Researcher: The target is an ArpU family phage transcriptional regulator from Lentilactobacillus, possibly a single domain of it: MINRTCTIQKAKKYLNEYHDWKIQSIVSSSQKASHECQVRIEALDRMSQVDESTALLADLLKDRYLNRWTLVKTCTDLAEKYDIGFISERTGYRYQNMALLIFAQTIPEQLVCVQ

The starting design is a 94-residue minibinder: MLSARYSEELLNELSERLARELEAIVRRYETLAIDLSRRLTRRAYRIFAEEQVSPDASPEERRDFDAFFRQVRRIVRRRVIALLMSIKERLLDA

Predicted starting complex, target first:
Amino acid sequence: MINRTCTIQKAKKYLNEYHDWKIQSIVSSSQKASHECQVRIEALDRMSQVDESTALLADLLKDRYLNRWTLVKTCTDLAEKYDIGFISERTGYRYQNMALLIFAQTIPEQLVCVQ
Amino acid sequence: MLSARYSEELLNELSERLARELEAIVRRYETLAIDLSRRLTRRAYRIFAEEQVSPDASPEERRDFDAFFRQVRRIVRRRVIALLMSIKERLLDA
């Protein structure tokens, strides 16, 4: 039994760390920082290989957390990339939560909260 | 608690194996649905183009039809993706 709110928050925190690791990898040439970036990229790449709807969800996480785009810009980009016309902000938020739950289950770290 | 012959470990192991097999089946159907929708849309384009666009149509007339059909394709794709997302959401709730 998964605690969805806790799991989503852990996944957000884990993905938000990418920005700081990226800066550190550039500034200090740290191998650990480069590794932390790569682990997150590779997990999203694995998620993208599941099927097209999951690939859309992985792209959403890349836009939101790796590129740090707003939800509105992310939804605009995804609607164009997947040729679906539009994604409303409400739908985008729903897709974001689904994506975070799936991502948490693809990573070996303990991101899944159990109730 | 079931009888001693049916341990909690066996229940969890068998249940997890069956769940993974069902998830693989569901993912296969999702892939087929996307592939089928692409095939049907391409076939529909060819049929409607033959019906609605003269062989002598100007480049402008052809572009107008392509713009129209692009909107049809977008609506169909949006509905297929939304359906697949709804199924995925239900599986996450399980």
């Amino acid at each position: 039994m998964i605690n969805r709110t806790c799991t989503i928050q852990k996944a957000k925190k884990y993905l938000n760390e990418y920005h700081d690791w990226k800066i550190q990898s550039i500034v200090s040439s740290s191998q650990k920082a480069s590794h932390e970036c790569q682990v997150r990229i590779e997990a999203l790449d694995r998620m993208s290989q599941v099927d097209e709807s999951t690939a859309l969800l992985a792209d959403l996480l890349k836009d939101r957390y790796l590129n740090r785009w707003t939800l509105v810009k992310t939804c605009t980009d995804l609607a164009e990339k997947y040729d679906i016309g539009f994604i409303s902000e409400r739908t985008g938020y729903r897709y974001q939560n689904m994506a975070l739950l799936i991502f948490a289950q693809t990573i070996p770290e303990q991101l899944v909260c159990v109730q | 608690m079931l009888s001693a012959r049916y341990s909690e470990e066996l229940l969890n192991e068998l249940s997890e194996r069956l769940a993974r097999e069902l998830e693989a089946i569901v993912r296969r159907y999702e892939t087929l649905a996307i592939d089928l929708s692409r095939r049907l849309t391409r076939r529909a384009y060819r049929i409607f183009a033959e019906e609605q666009v003269s062989p002598d149509a100007s480049p402008e007339e052809r572009r107008d039809f392509d713009a129209f059909f692009r909107q049809v394709r977008r609506i169909v794709r949006r509905r297929v993706i939304a359906l697949l997302m709804s199924i995925k959401e239900r599986l996450l709730d399980a």

How does it sit on the target?

Modeller: All the structures and outcomes here are computed predictions, untested by experiment. The binder leans mainly on its third helix. Its Met85 rests against target Ser53, Leu56, Leu57, Tyr95 and Met98, and its Leu92 against Met98 and Ile102. Salt bridges surround this largely hydrophobic patch: binder Arg73 and Arg74 pair with target Asp83, binder Arg77 with Glu52, binder Lys88 with Asp51, binder Glu89 with Arg94, and binder Asp93 with Arg4. From the second helix, Ile34 and Arg38 reach target Glu52.

Researcher: Is there any binding penalty from the binder mutation R74P?

Modeller: Yes, a large predicted penalty. Arg74 lies against target Asp83 and pairs with its charge, whereas the proline variant cannot be placed reliably. Proline has neither a charge nor a backbone NH, so it may disturb the third helix as well as remove the salt bridge.

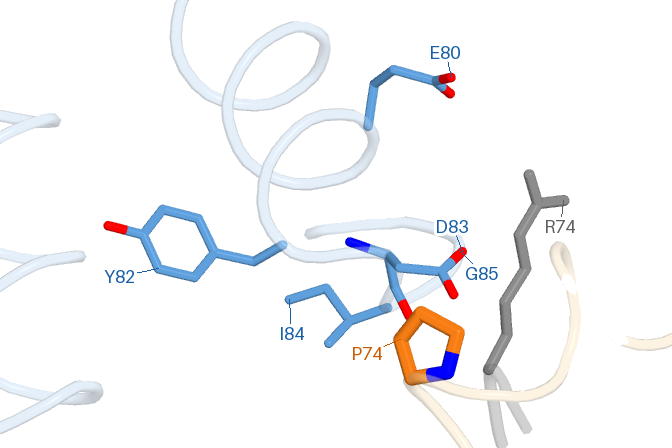
R74P is overlaid on the earlier design's pose near target Tyr82, Asp83 and Ile84, with the old side chain gray, the new one orange and target residues blue. Each close-up shows one of several predicted models, with close polar atoms joined by dashes; the discussion ignores those that don't recur across predictions.

Researcher: Characterise the binding outcome of R38E with R78F.

Modeller: Predicted binding is badly impaired. In the starting design, binder Arg38 pairs with target Glu52, while binder Arg78 hydrogen-bonds to the backbone of target Ile84 and touches Ile84 and Phe86. The variant has no dependable binding mode. Charge reversal and the loss of a hydrogen-bond donor are both plausible causes, but they cannot be separated.

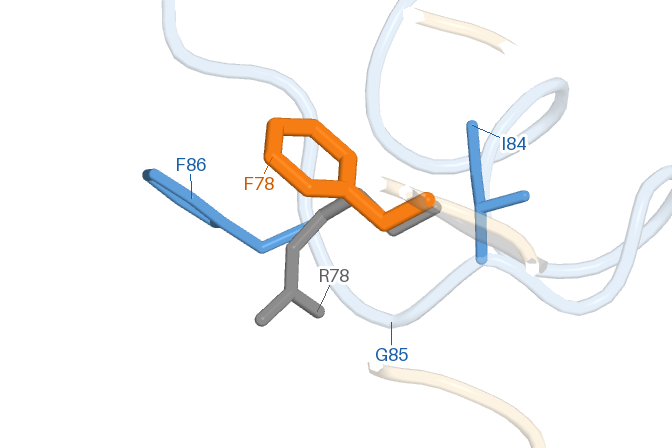
R78F is shown with target Ile84, Gly85 and Phe86.

Researcher: How would you characterise the impact of K88L on the bound state?

Modeller: The modelled bound state is strongly destabilised. Binder Lys88 pairs with target Asp51, hydrogen-bonds to Ser53 and Thr54, and lies along Leu57, Met98 and Ile102. A branched, nonpolar leucine may fit poorly beside the polar members of that group, though the variant's placement is too uncertain to tell.

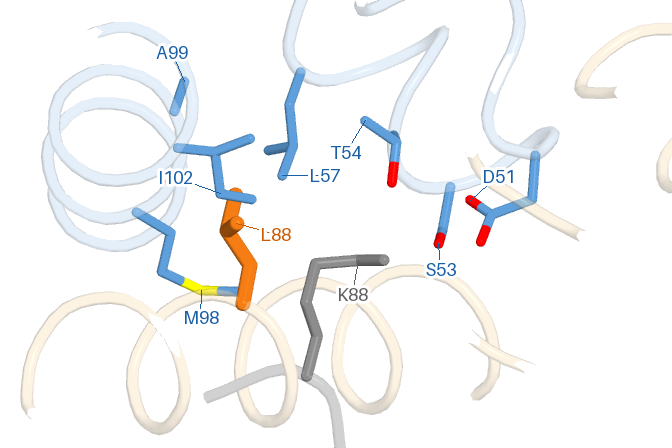
K88L is overlaid on the earlier design's pose among target Asp51, Ser53, Thr54 and Met98.

Researcher: Briefly, what does R73V do to binding?

Modeller: It impairs predicted binding. Binder Arg73 forms a salt bridge with target Asp83, and with valine no clear pose emerges. The cause could be the missing charge or valine's weaker preference for helices.

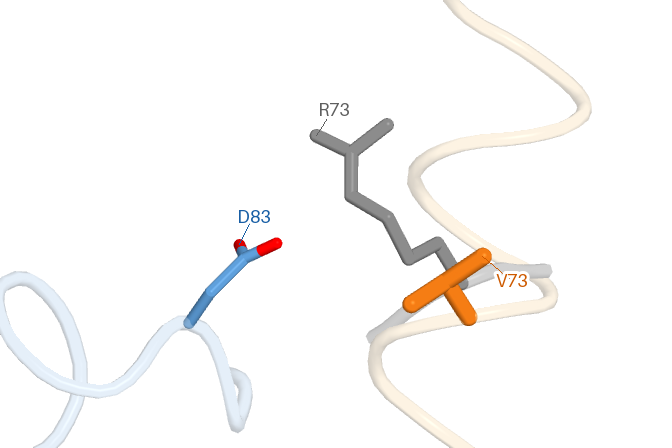
R73V is shown with target Asp83.

Researcher: What is the expected binding outcome of L84Q?

Modeller: Much improved binding is expected, and this variant replaces the starting design as the current lead. Binder Leu84, in the third helix, only grazes target Ser53. Glutamine settles against Asp51 and Ser53 and hydrogen-bonds to the serine's side chain and backbone, so an amide seems better suited to this polar spot. Binder Thr31 also gains a hydrogen bond to target Asp51, and binder Glu30 no longer sits near that like charge. The gain comes despite binder Arg38 and Arg73 losing their salt bridges.

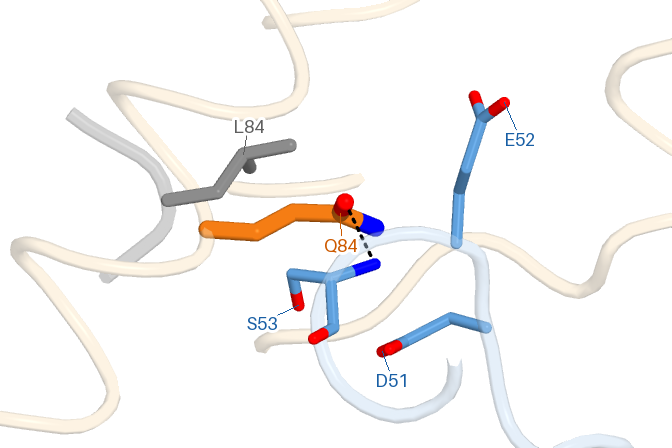
L84Q is shown with target Asp51, Glu52 and Ser53.

Researcher: Does R74P compromise binding relative to this new lead?

Modeller: Yes, severely, according to the prediction. Binder residue 74 trades its packing and salt bridge with target Asp83 for contact with target Ile84. Binder Arg73 picks up the pairing with Asp83, but binder Thr31 loses its hydrogen bond. A neighbouring charge apparently cannot make up for proline here.

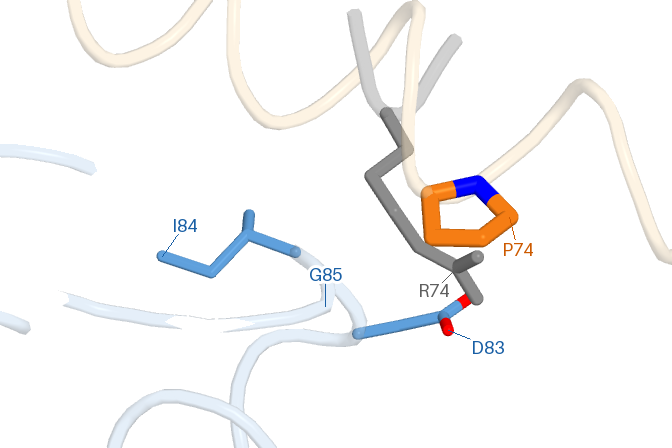
R74P is shown near target Asp83, Ile84 and Gly85, with the old binder laid onto the new pose.

Researcher: Any binding penalty from K88A?

Modeller: Essentially none is predicted, and no bonus either, so the current lead keeps Lys88. Alanine gives up the lysine's salt bridge, hydrogen bonds and packing, and merely brushes target Met98. Binder Gln84 also loses its hydrogen bonds to target Ser53. The contacts don't explain why this costs so little, but the lysine appears dispensable in this background.

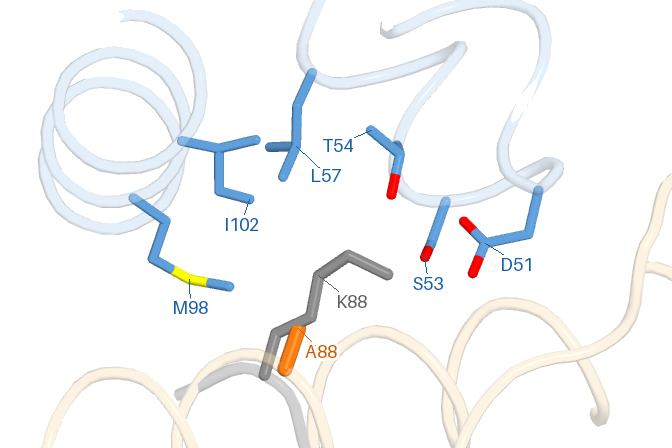
K88A is shown with target Asp51, Ser53, Thr54 and Met98.

Researcher: Characterise the binding outcome of I81M.

Modeller: Predicted binding improves, making this the current lead. In the third helix, binder Ile81 touches target Glu52, Tyr82 and Ile84. Methionine keeps Glu52 and Ile84, leaves Tyr82, and reaches Ser53 and Leu56, so its longer, flexible chain probably fits the space better. Binder Leu32 and Ser37 also gain hydrogen bonds to target Glu52, and binder Arg73 regains its salt bridge, although binder Gln84 loses a hydrogen bond to target Ser53.

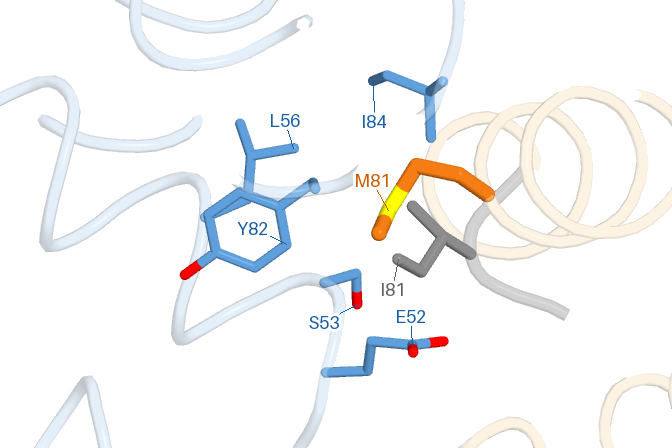
I81M is shown with target Glu52, Ser53, Leu56, Tyr82 and Ile84.

Researcher: How does D93F affect the bound state?

Modeller: The computed bound state is destabilised. Asp93, at the end of the binder's third helix, forms a salt bridge with target Arg4. Phenylalanine instead lies against target Arg4 and Leu101, while binder Leu32, Ser37 and Gln84 lose hydrogen bonds to target Glu52. The added packing seems not to repay those polar losses.

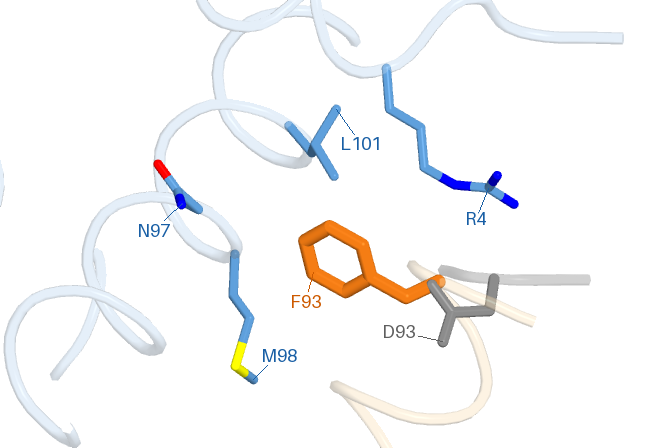
D93F is shown with target Arg4, Asn97, Met98 and Leu101.

Researcher: Briefly, what does R74P do to binding with Met81 in place?

Modeller: It greatly impairs predicted binding. Proline again contacts target Ile84 in place of Asp83. Farther away, binder Thr31, Leu32 and Ile34 lose contacts with target Asp51 and Glu52, which suggests that the disturbance spreads across the interface.

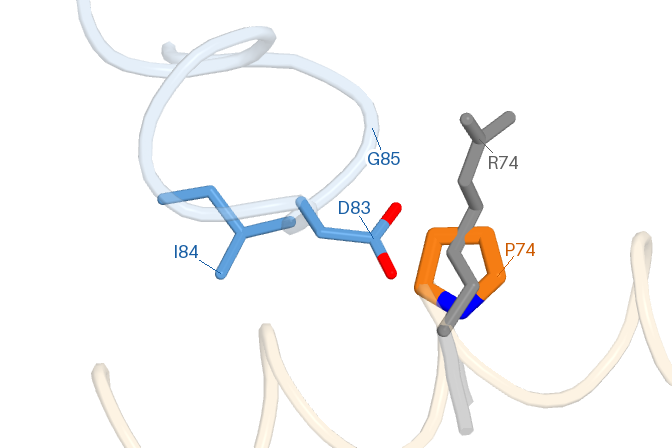
R74P is shown with target Asp83, Ile84 and Gly85.

Researcher: What binding outcome is expected from R74P together with R78K?

Modeller: Greatly diminished binding is expected. Binder Lys78 keeps the arginine's contact with target Ile84 and adds a hydrogen bond to the backbone of Phe86. But binder residue 74 again loses its salt bridge, and binder Thr31 and Leu32 their hydrogen bonds. R74P alone is already very costly, and lysine does not rescue it.

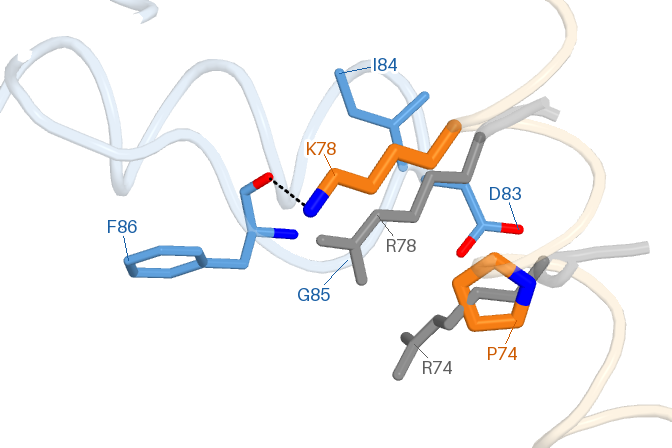
R74P and R78K are shown with target Asp83, Ile84, Gly85 and Phe86.

Researcher: Does I34V compromise binding relative to the current lead?

Modeller: No, predicted binding roughly matches it, and the lead stays as it is. Ile34, in the binder's second helix, touches target Asp51 and Glu52. The shorter valine retains only Glu52, so the Asp51 contact probably contributes little.

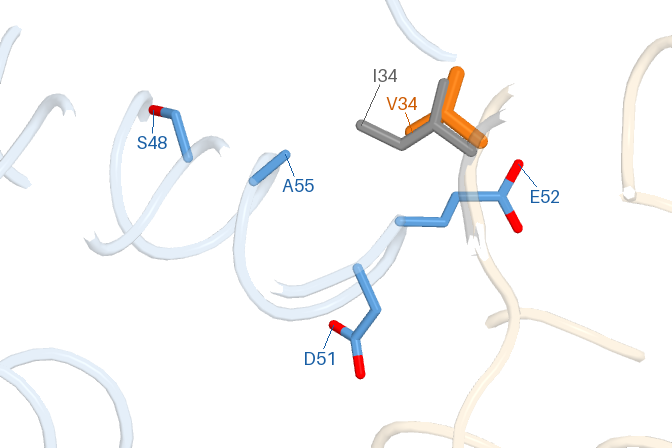
I34V is shown with target Ser48, Asp51, Glu52 and Ala55.

Researcher: Any binding penalty from L32M with A33S?

Modeller: None; the prediction is a gain, and both loop mutations enter the current lead. Binder Met32 keeps leucine's backbone-to-backbone hydrogen bond with target Glu52. Binder Ala33 only skims target Asp51, and serine makes no lasting contact. Elsewhere, binder Gln84 recovers a hydrogen bond to target Ser53, and binder Ile34 leaves Asp51. The loop may settle more favourably, but neither mutation can be credited alone.

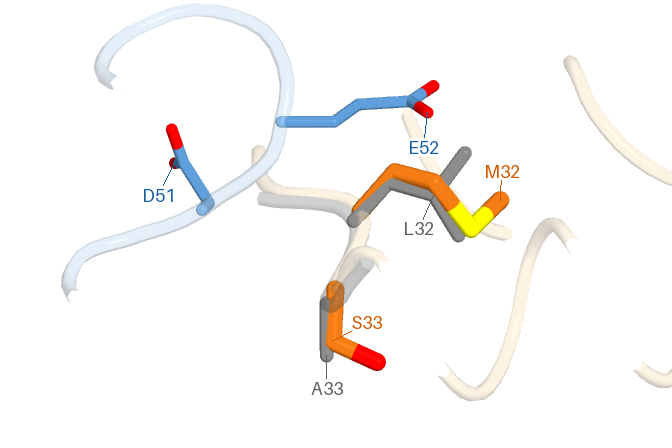
L32M and A33S are shown with target Asp51 and Glu52.

Researcher: Characterise the binding outcome of M32I.

Modeller: Modelled binding is impaired. The backbone hydrogen bond to target Glu52 persists, so the contacts offer no explanation. Unlike leucine and methionine, isoleucine branches right beside the backbone, which might suit this loop less well.

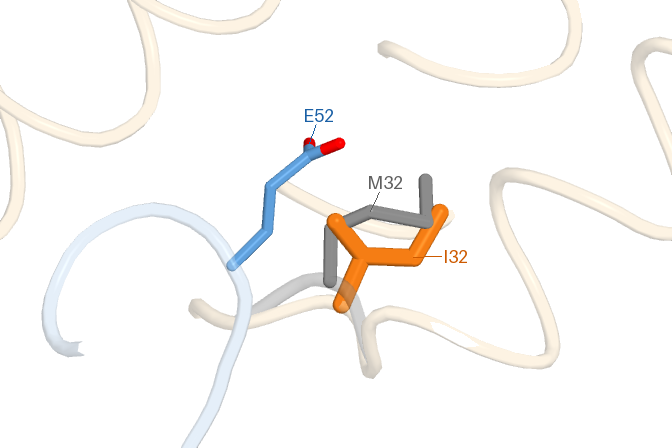
M32I is shown with target Glu52.

Researcher: What is the impact of M85E on the bound state?

Modeller: It is predicted to be strongly destabilised. Binder Met85 nestles among target Ser53, Leu56, Leu57, Tyr95 and Met98. Glutamate keeps only Tyr95 and forms a salt bridge with target Arg94, while binder Arg78 and Met81 come away from target Ile84. A new charge pair is probably a poor exchange for covering this hydrophobic patch.

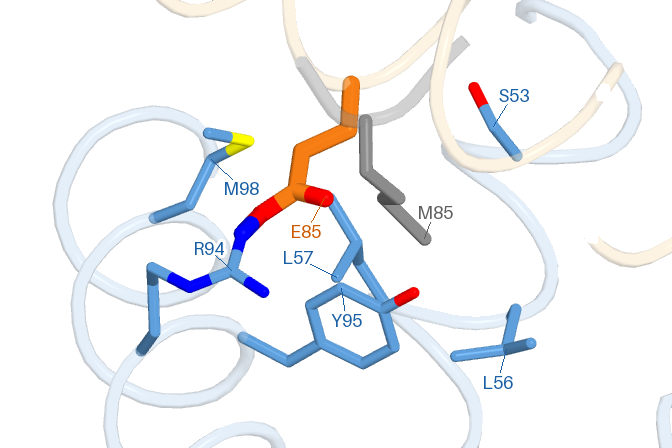
M85E is shown with target Leu56, Leu57, Arg94, Tyr95 and Met98.

Researcher: Briefly, what do T31H and K88Y together do to binding?

Modeller: They sharply impair predicted binding. Binder His31 loses threonine's hydrogen bond to target Asp51, and binder Tyr88 replaces the lysine's network with glancing contacts at target Thr54 and Met98. Binder Met32, Ile34 and Ser37 also lose their hold on target Glu52. Since an earlier lead tolerates alanine at 88, tyrosine's bulk may matter more than the missing charge, but histidine could also be responsible.

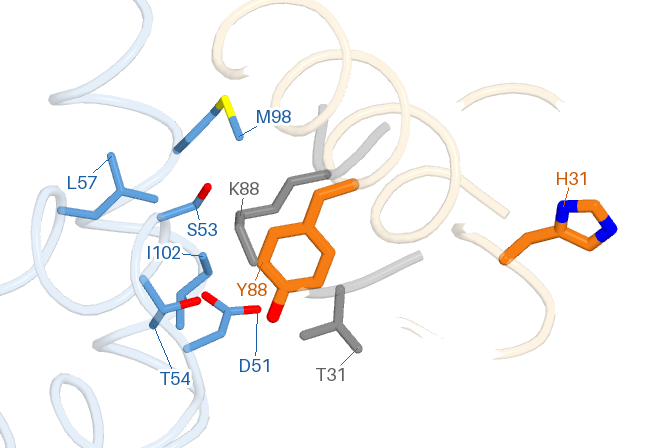
K88Y and T31H are shown with target Asp51, Ser53, Thr54 and Met98.

Researcher: What is the expected binding outcome of I34A with S37Y?

Modeller: Much weaker binding is expected. In the current lead, binder Ile34 rests on target Glu52 and binder Ser37 hydrogen-bonds to it. Alanine hardly reaches it, and tyrosine finds no stable partner on the target. Binder Met32 and Gln84 lose their bonds to it too. The arrangement around that glutamate seems to unravel, though either mutation could be the cause.

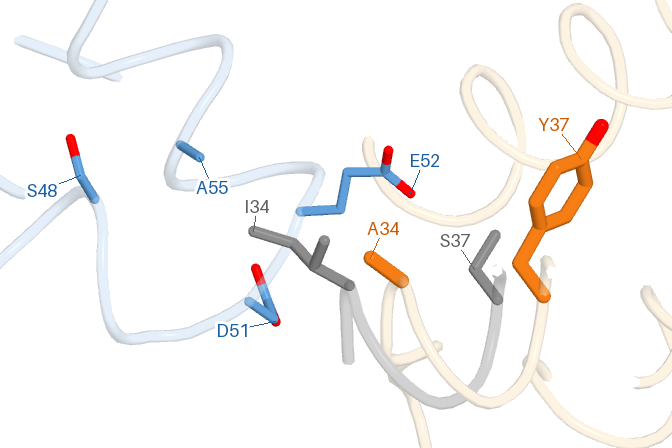
I34A and S37Y are shown with target Ser48, Asp51, Glu52 and Ala55.

Researcher: Does S37D compromise binding relative to the current lead?

Modeller: Yes, the predicted loss is large. Where binder Ser37 donates a hydrogen bond to target Glu52, aspartate puts one negative charge beside another. Binder Gln84 also loses its bond to that glutamate. Repulsion in place of a hydrogen bond is the likely reason.

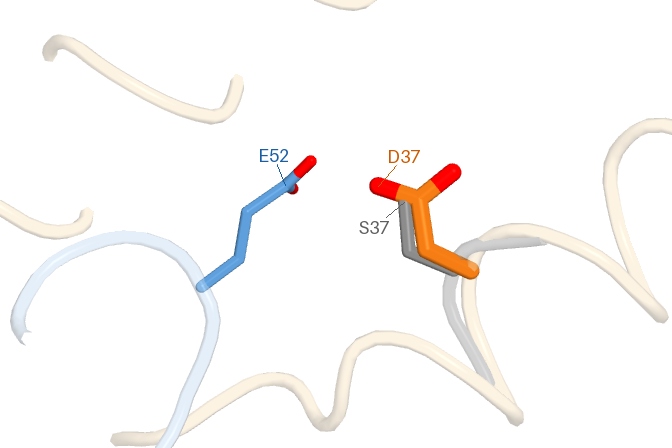
S37D is shown with target Glu52.

Researcher: Which design comes out best overall?

Modeller: The one carrying L32M, A33S, I81M and L84Q. It is predicted to bind far better than the starting design, and its interface is modelled with confidence: MLSARYSEELLNELSERLARELEAIVRRYETMSIDLSRRLTRRAYRIFAEEQVSPDASPEERRDFDAFFRQVRRIVRRRVMALQMSIKERLLDA

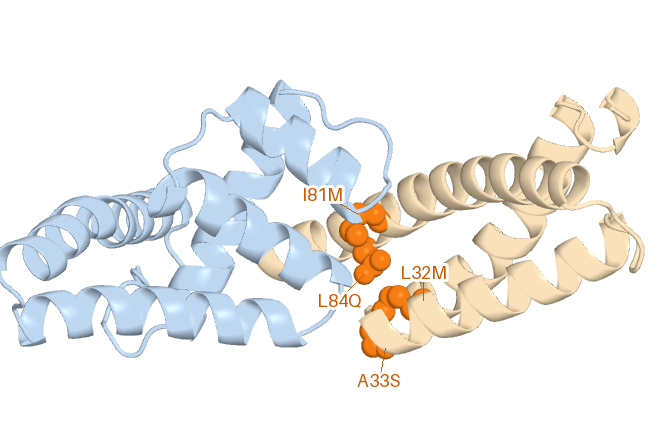
The final complex is shown with the target pale blue, the binder pale orange and the side chains that differ from the start as orange spheres.

Researcher: What does this target want from a binder?

Modeller: The predictions favour a helix with a hydrophobic centre and polar edges. Flexible, nonpolar methionines at binder positions 81 and 85, together with Leu92, cover the patch around target Leu56, Leu57, Tyr95, Met98 and Ile102. Beside it, target Asp51, Glu52 and Ser53 suit neutral hydrogen-bonding partners: binder Gln84 above all, with Thr31, Ser37 and the backbone of residue 32. Methionine is preferred to isoleucine at 32, while isoleucine or valine serves at 34.

At the edges, the favoured design keeps complementary charges, with binder Arg73 and Arg74 facing target Asp83, and binder Asp93 facing target Arg4. Binder Lys88 is well connected, yet alanine matches it in the one background where they are compared, so contacts alone don't establish importance.

On the binder, the predictions argue against proline at 74, acidic residues at 37 or 85, and phenylalanine at 93, and, at least in the starting design, against valine at 73 and leucine at 88.